# Designing a minibinder for a DUF1905 protein

The target is a DUF1905 domain-containing protein from Flavobacteriaceae.

Target sequence: MKELKTAPFTVTLIDTYNIYIPYNIFRPFADQKMGRVQVEITHENYHLKFYAAVKRDKGSGDFKMMFSKQKQKELQINLGDSFTMQLFEDTSKYGVDVPEELEEVFLTDFEAFTIFETLTKGKQRSIIYGVKRFKTSQQKIDKALILCENLKRRNFDPMKIFKLE

Starting binder: QRPLTPFEEAVIALRDFLESDSDSDDEDDIDEAFASVYQQFPGDLDAFTPEQIAQLFNLIREHYRRRQ

In silico complex, binder last:
Amino acid sequence: MKELKTAPFTVTLIDTYNIYIPYNIFRPFADQKMGRVQVEITHENYHLKFYAAVKRDKGSGDFKMMFSKQKQKELQINLGDSFTMQLFEDTSKYGVDVPEELEEVFLTDFEAFTIFETLTKGKQRSIIYGVKRFKTSQQKIDKALILCENLKRRNFDPMKIFKLE
Amino acid sequence: QRPLTPFEEAVIALRDFLESDSDSDDEDDIDEAFASVYQQFPGDLDAFTPEQIAQLFNLIREHYRRRQ
């Protein structure tokens, strides 16, 4: 067995934006210094998979991850609800799925892609998520082209990287 | 006690995330924190004003400045 995973376990949502994971359940990941995981949540007939950073909560001694209101709505989870969770080792290249539009733009601008590959994993994720939030395929393409110009100019500021000045 | 706005809830969640202690490695760098904002609030970011988004990112910058 090369990839670490938990058995499915039950979680109750007790905080508006955080899921708390029992210390003993997360400890195998923490022992290997894994601060990111792939998450699967099942609630009733709703299912979601996503990647998340996990940090230790000093107050409880357990671990926690952020759990957005958007994900809560997708899963139909409210405060006080219980749901099934399972954690897996994150084996992805970036810890996030790359939009087709960004992949295509990087194929046409290899200089920008080469610079992108030199960035930290956190910066790469910030950029990929930044592209994903644009709603239409054309917006994603347009913003990815702007991103490539900023990469070549060595402008990596997440507030400015999708804008031309 | 009034209900919090979505932005006030996001600020609290981000602050709690940043104040968390990790016994693993130093993956607390500023780049990972920025990625966390985009990853955890994608739909909410569309609803926030540019000033509100700047406040979230400045909270990250200030947090890491204090740890130096």

Every structure and outcome here is predicted, and none rests on a binding measurement.

## D31L and Q39R

What happens when the binder's helix 2 takes D31L and Q39R?

Prediction: This design is expected to be a weaker binder than the start, which remains the running best. Originally, D31 forms a salt bridge with target K123 and a hydrogen bond with T120, while binder Q39 bonds to the target backbone at Y51. Leucine cannot make those polar links, and arginine brings positive charge near target R36 and K71. Either could hurt, but the variant cannot be placed reliably.

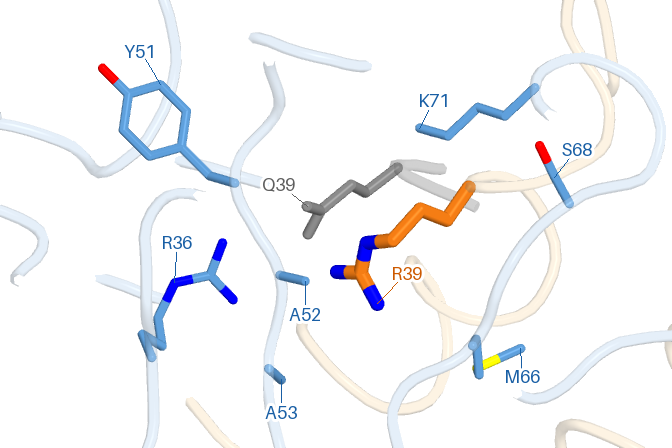
Q39R overlaid on the earlier pose near target R36, Y51 and K71, with the old side chain gray, the new orange and target residues blue. Throughout, dashed lines are the polar contacts of just the one model drawn; the description keeps to bonds found in a majority of the models.

## E32P and Y38V

How does the same helix respond to E32P and Y38V?

Prediction: The pair is predicted to be damaging. E32 pairs with target R36 and R125, and binder Y38 lies along the target helix at S126, Y129 and R133. The new contacts are uncertain, but proline removes the charge and may distort the helix, while valine lacks the ring's reach.

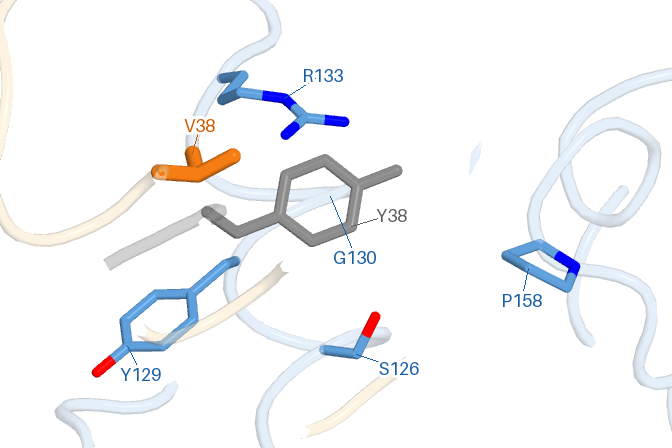
Y38V beside target S126, Y129, R133 and P158.

## D46Q and F57I

What about D46Q in a binder loop, with F57I in helix 3?

Prediction: The design comes out behind, with no dependable binding geometry. D46 only grazes target R133 and K135, whereas binder F57 rests against target M159. Losing either the aromatic contact with methionine or an acid near basic residues might be responsible.

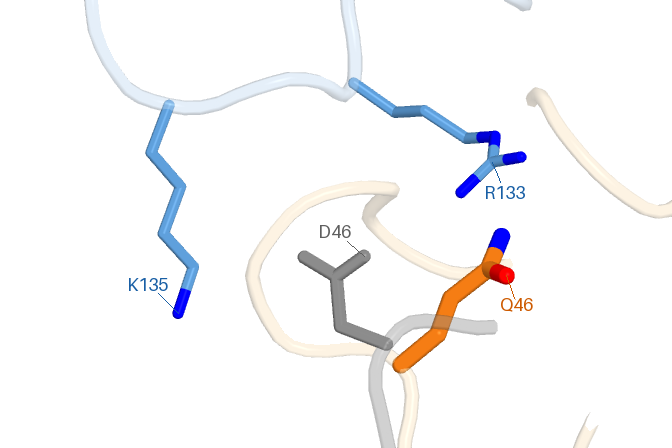
D46Q superimposed on the earlier pose near target R133 and K135.

## E9A and A35K

Suppose helix 1 takes E9A and helix 2 takes A35K. What follows?

Prediction: A weaker binder is expected, and its placement is unresolved. Alanine cannot keep E9's salt bridge to target K69. Binder A35 fits against target R125 and S126, where a long, positive lysine could be both crowded and repelled.

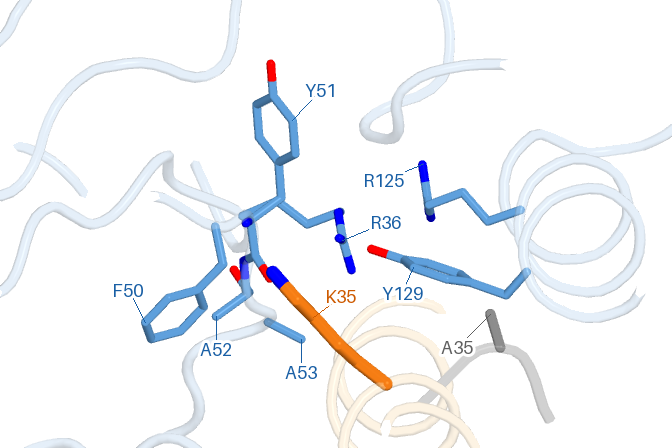
A35K laid onto the earlier pose among target R36, Y51, R125 and Y129.

## F34L and D44I

How do F34L in helix 2 and the loop change D44I fare?

Prediction: They come out behind. F34 leans on target P158, while binder D44 has no lasting partner. With no trustworthy model of the new complex, the cause remains open.

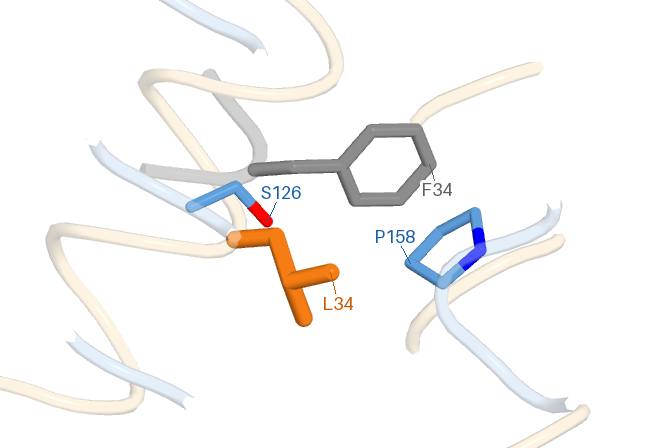
F34L next to target S126 and P158.

## F17L and D31M

What do F17L in helix 1 and D31M in helix 2 do?

Prediction: Together they are predicted to be damaging. F17 covers target K55 and M66, and leucine offers less surface. Methionine, like leucine earlier, cannot supply D31's polar links to target T120 and K123. Both explanations are tentative because the variant's position is uncertain.

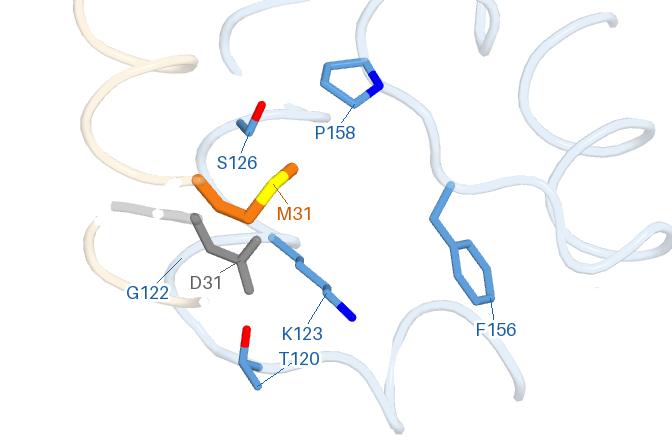
D31M near target T120, G122 and K123.

## E9K and F34I

Where do the charge reversal E9K and the smaller side chain of F34I leave the binder?

Prediction: It comes out about level, so the start remains the running best. K9 loses the salt bridge to target K69 and only brushes Y17. Binder I34 keeps target P158 and adds S126. Either that salt bridge is dispensable or new packing offsets its loss.

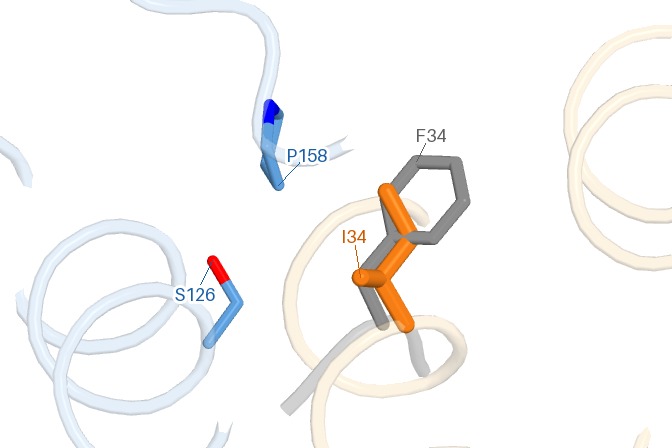
F34I with target S126 and P158.

## S36V and P42I

What comes of S36V in helix 2 and P42I in the following loop?

Prediction: This design is expected to be a much stronger binder, and it becomes the running best. S36 has no stable contact, but V36 meets target M66. Binder P42 skims target Q70, whereas I42 lies against target R133. Valine suits methionine's nonpolar side chain, and isoleucine can cover arginine's hydrocarbon stem. Added hydrophobic packing is a plausible cause, though neither change can be credited alone.

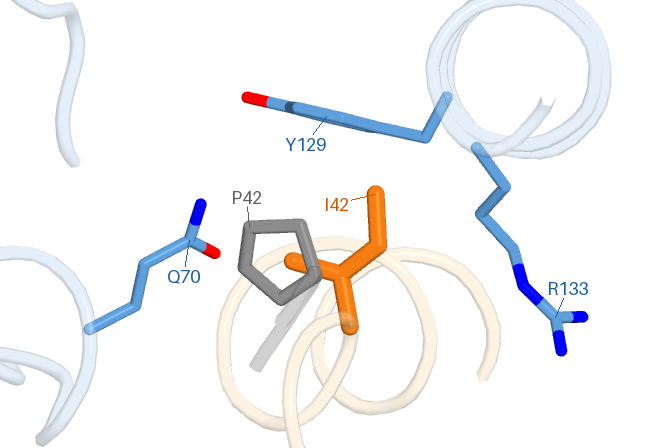
P42I among target Q70, Y129 and R133.

## S24Q and Q39W

With V36 and I42 carried forward, what do the loop change S24Q and helix 2's Q39W bring?

Prediction: The design comes out far behind. W39 still touches target Y129 but loses glutamine's hydrogen bonds to that residue and to the Y51 backbone. Binder position 24 gives up only faint contacts. The binder also shifts, breaking the backbone bond between its D21 and target R56, which suggests that the bulky ring fits poorly.

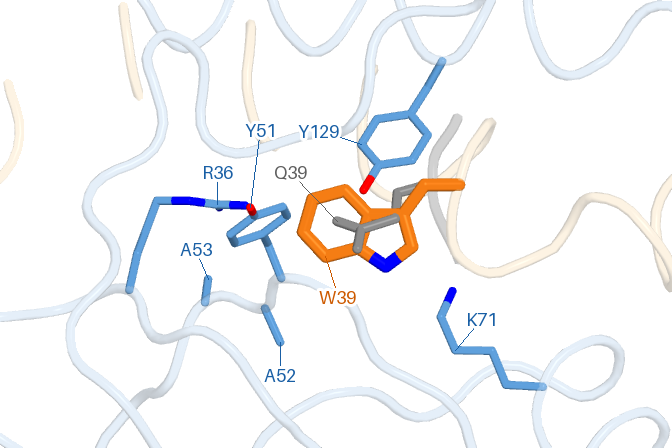
Q39W beside target Y51, K71 and Y129.

## Y38H and I42V

What if two binder side chains shrink, through Y38H and I42V?

Prediction: Binding is expected to weaken. H38 keeps target S126 but trades P158 for Y129, while binder V42 still reaches target R133. Smaller side chains may fill this patch less completely.

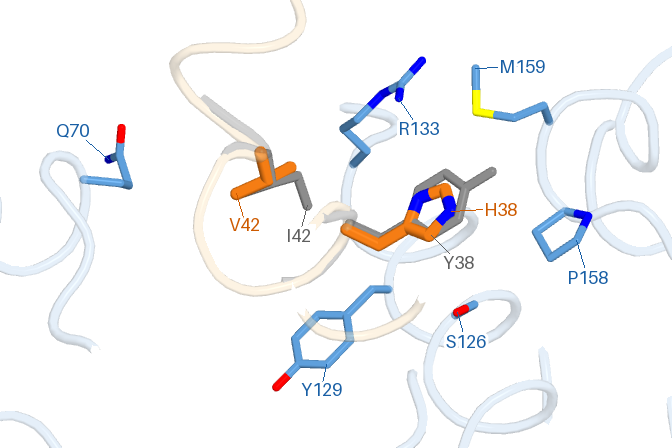
Y38H and I42V near target S126, Y129, R133 and P158.

## E32A and Q40N

How does helix 2 fare with E32A and Q40N?

Prediction: The pair is predicted to be advantageous, and both changes enter the running best. A32 gives up a salt bridge to target R125. Binder N40 sits against target M66 and S68, without glutamine's bond to the S68 backbone. Elsewhere, binder D23 and E27 gain salt bridges to target R56 and R36 respectively, so a better-seated loop may outweigh the local losses.

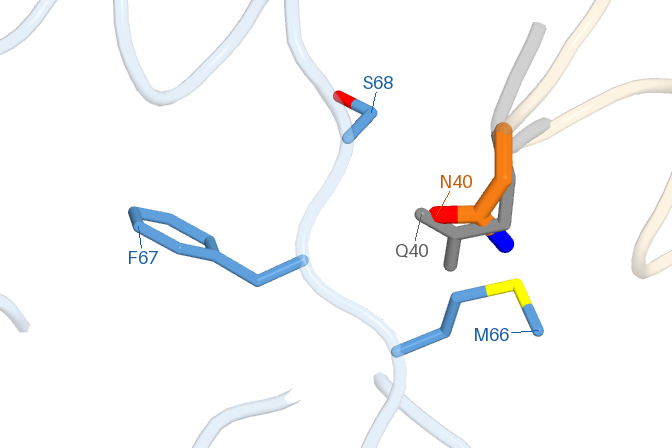
Q40N against target M66, F67 and S68.

## E9D and E19D

Does shortening two helix 1 acids, through E9D and E19D, matter?

Prediction: The changes are predicted to be tolerated, and the running best stands. D9 loses the salt bridge to target K69 but keeps T16 and adds Y17. Binder D19 makes only a glancing contact with target K58. Again the K69 pairing looks optional.

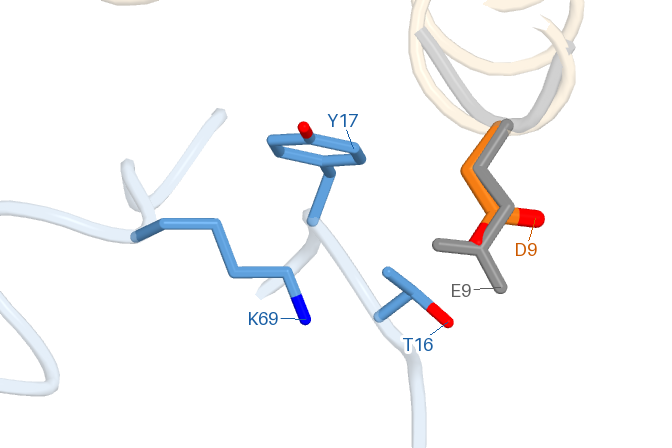
E9D near target T16, Y17 and K69.

## A35H and Q39M

What is the effect of A35H with Q39M in helix 2?

Prediction: A much weaker binder is expected. H35 leaves target G122 for R125 and Y129. Binder M39 stays against target Y129 but, like tryptophan, loses the hydrogen bonds to it and to Y51. Methionine is close to glutamine in size, so the amide itself may matter, although histidine's bulk could also contribute.

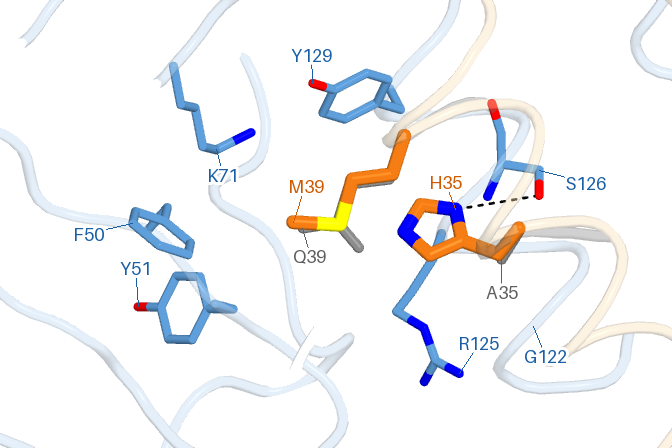
Q39M and A35H among target Y51, G122, R125, S126 and Y129.

## N40H and I42F

What happens when N40H and I42F put rings around the end of helix 2?

Prediction: The design comes out roughly even and is not kept. H40 retains target M66 but not S68, while binder F42 holds target R133 and reaches M159. There appears to be room for an aromatic side chain at position 42.

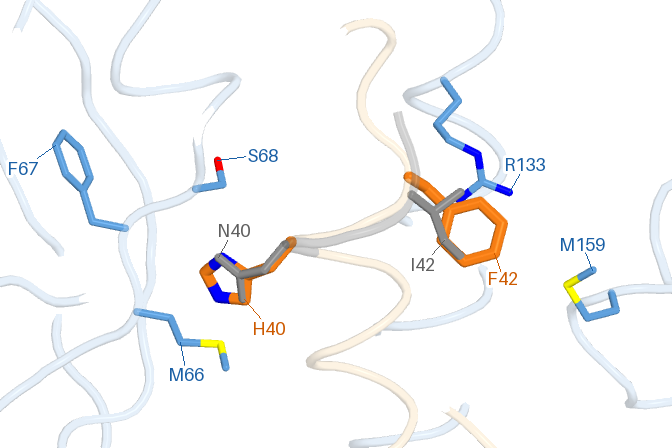
N40H and I42F with target M66, S68, R133 and M159.

## D16Y and Y38N

How about adding a tyrosine to helix 1 with D16Y and removing one from helix 2 with Y38N?

Prediction: This combination is predicted to be damaging. Y16 forfeits a salt bridge to target K64. Binder N38 forms hydrogen bonds with target S126 and R133 but no longer covers Y129, P158 or M159. New polar links may be a poor exchange for the ring's broad contact.

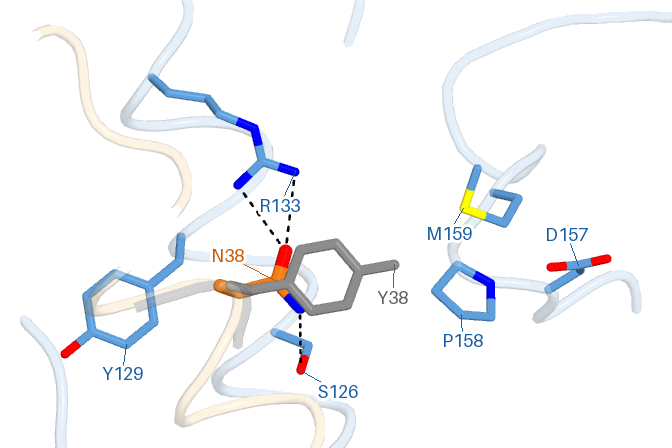
Y38N amid target S126, Y129, R133, P158 and M159.

## E27W and I42Y

What do the loop changes E27W and I42Y produce?

Prediction: Binding is expected to be about the same, so neither is carried forward. W27 exchanges salt bridges to target R36 and R125 for contact with A53 and K55, perhaps an even trade. Binder Y42, like phenylalanine, spans target R133 and M159.

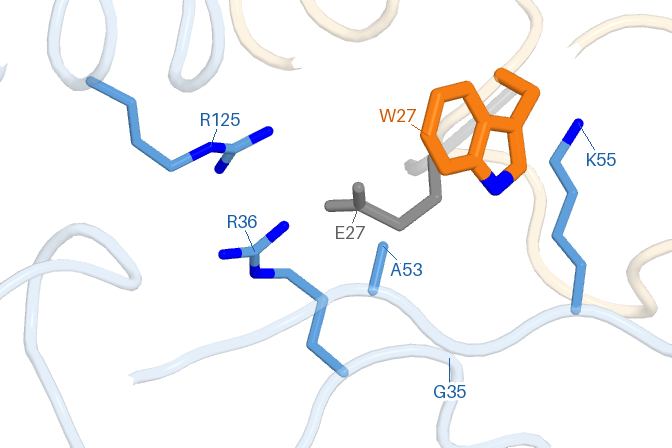
E27W near target R36, A53, K55 and R125.

## L18Q and S24Y

Where does the design land with L18Q in helix 1 and S24Y in the next loop?

Prediction: It comes out far behind. Position 18 hardly meets target K55 before or after, while binder Y24 newly engages target A30 and F63. The binder shifts, and its S20 loses a backbone hydrogen bond with target K55. Tyrosine may displace the loop, or glutamine may unsettle the binder's own core.

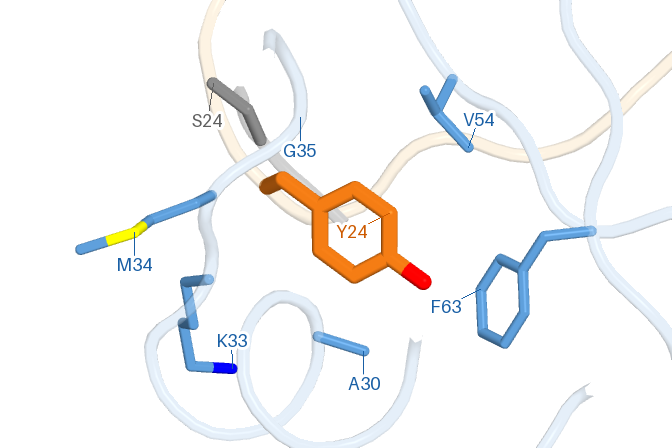
S24Y beside target A30, K33 and F63.

## L18F and F41W

What results from enlarging two helical side chains with L18F and F41W?

Prediction: The design is expected to be a weaker binder. F18 stays at the fringe of target K55. Binder W41 keeps target M66 but loses Y17, so the larger ring may fit this nonpolar patch less well. An effect of F18 on the binder's fold is also possible.

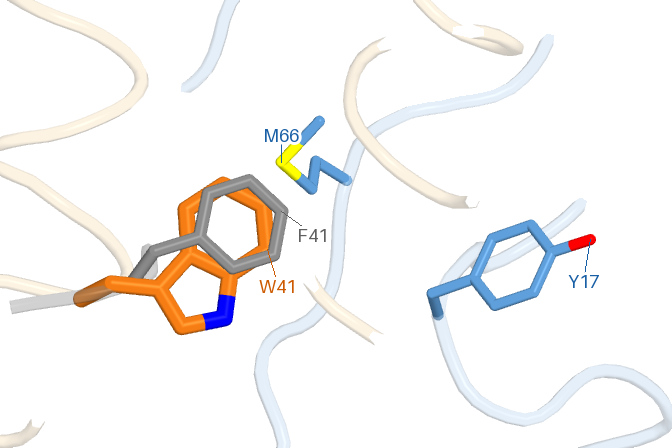
F41W with target Y17 and M66.

## F17W and S24Q

How does F17W in helix 1 do alongside S24Q?

Prediction: The pair is predicted to be tolerated, leaving the running best in place. W17 keeps target A53, K55 and M66 and adds V54, K64 and M65. Binder Q24 touches target G35, while binder D23 loses its salt bridge to target R56. Tolerance of S24Q here points to Q39W as the likelier cause of their earlier large loss, although the surrounding sequence differs.

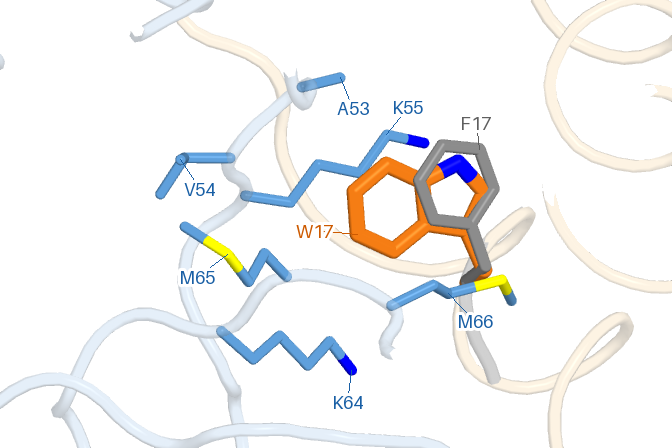
F17W over target A53, V54, K55, K64, M65 and M66.

## What this target wants from a binder

The best design overall carries E32A, S36V, Q40N and I42 from the P42I change. It comes out far ahead of the start in the prediction, with a confidently modelled interface.

Final binder: QRPLTPFEEAVIALRDFLESDSDSDDEDDIDAAFAVVYQNFIGDLDAFTPEQIAQLFNLIREHYRRRQ

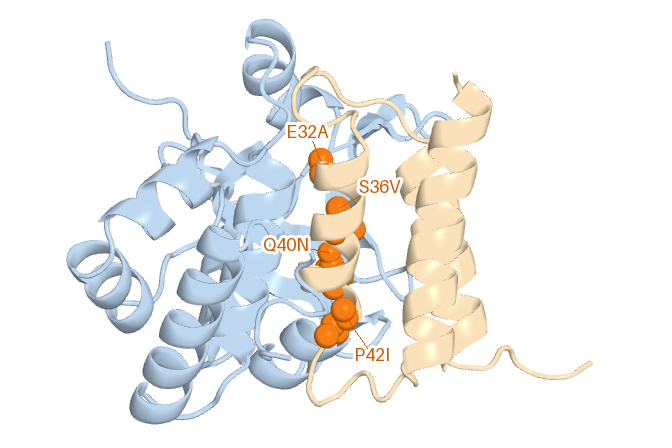
The final complex, with the target pale blue, the binder pale orange and side chains that differ from the start as orange spheres.

The predictions favor nonpolar cover for target M66, supplied by binder F17, V36 and F41, and a sizeable hydrophobic side chain at binder position 42 against target R133. Tryptophan appears acceptable at 17, as do phenylalanine and tyrosine at 42. The shorter A32 and N40 are favored as a pair.

Elsewhere in helix 2, they favor aspartate at 31 near target T120, a small alanine at 35, tyrosine's broad ring at 38, and glutamine at 39 to bond with target Y51 and Y129. Every design that replaces one of these falls behind, though always with a second change present, so their individual importance is inferred.

Binder acids complement this lysine- and arginine-rich surface, yet the salt bridges from positions 9, 27 and 32 appear replaceable. The predictions argue against removing the amide at 39, enlarging 35, shrinking 38, or disturbing L18 and the following loop, whose backbone pairs with target R56.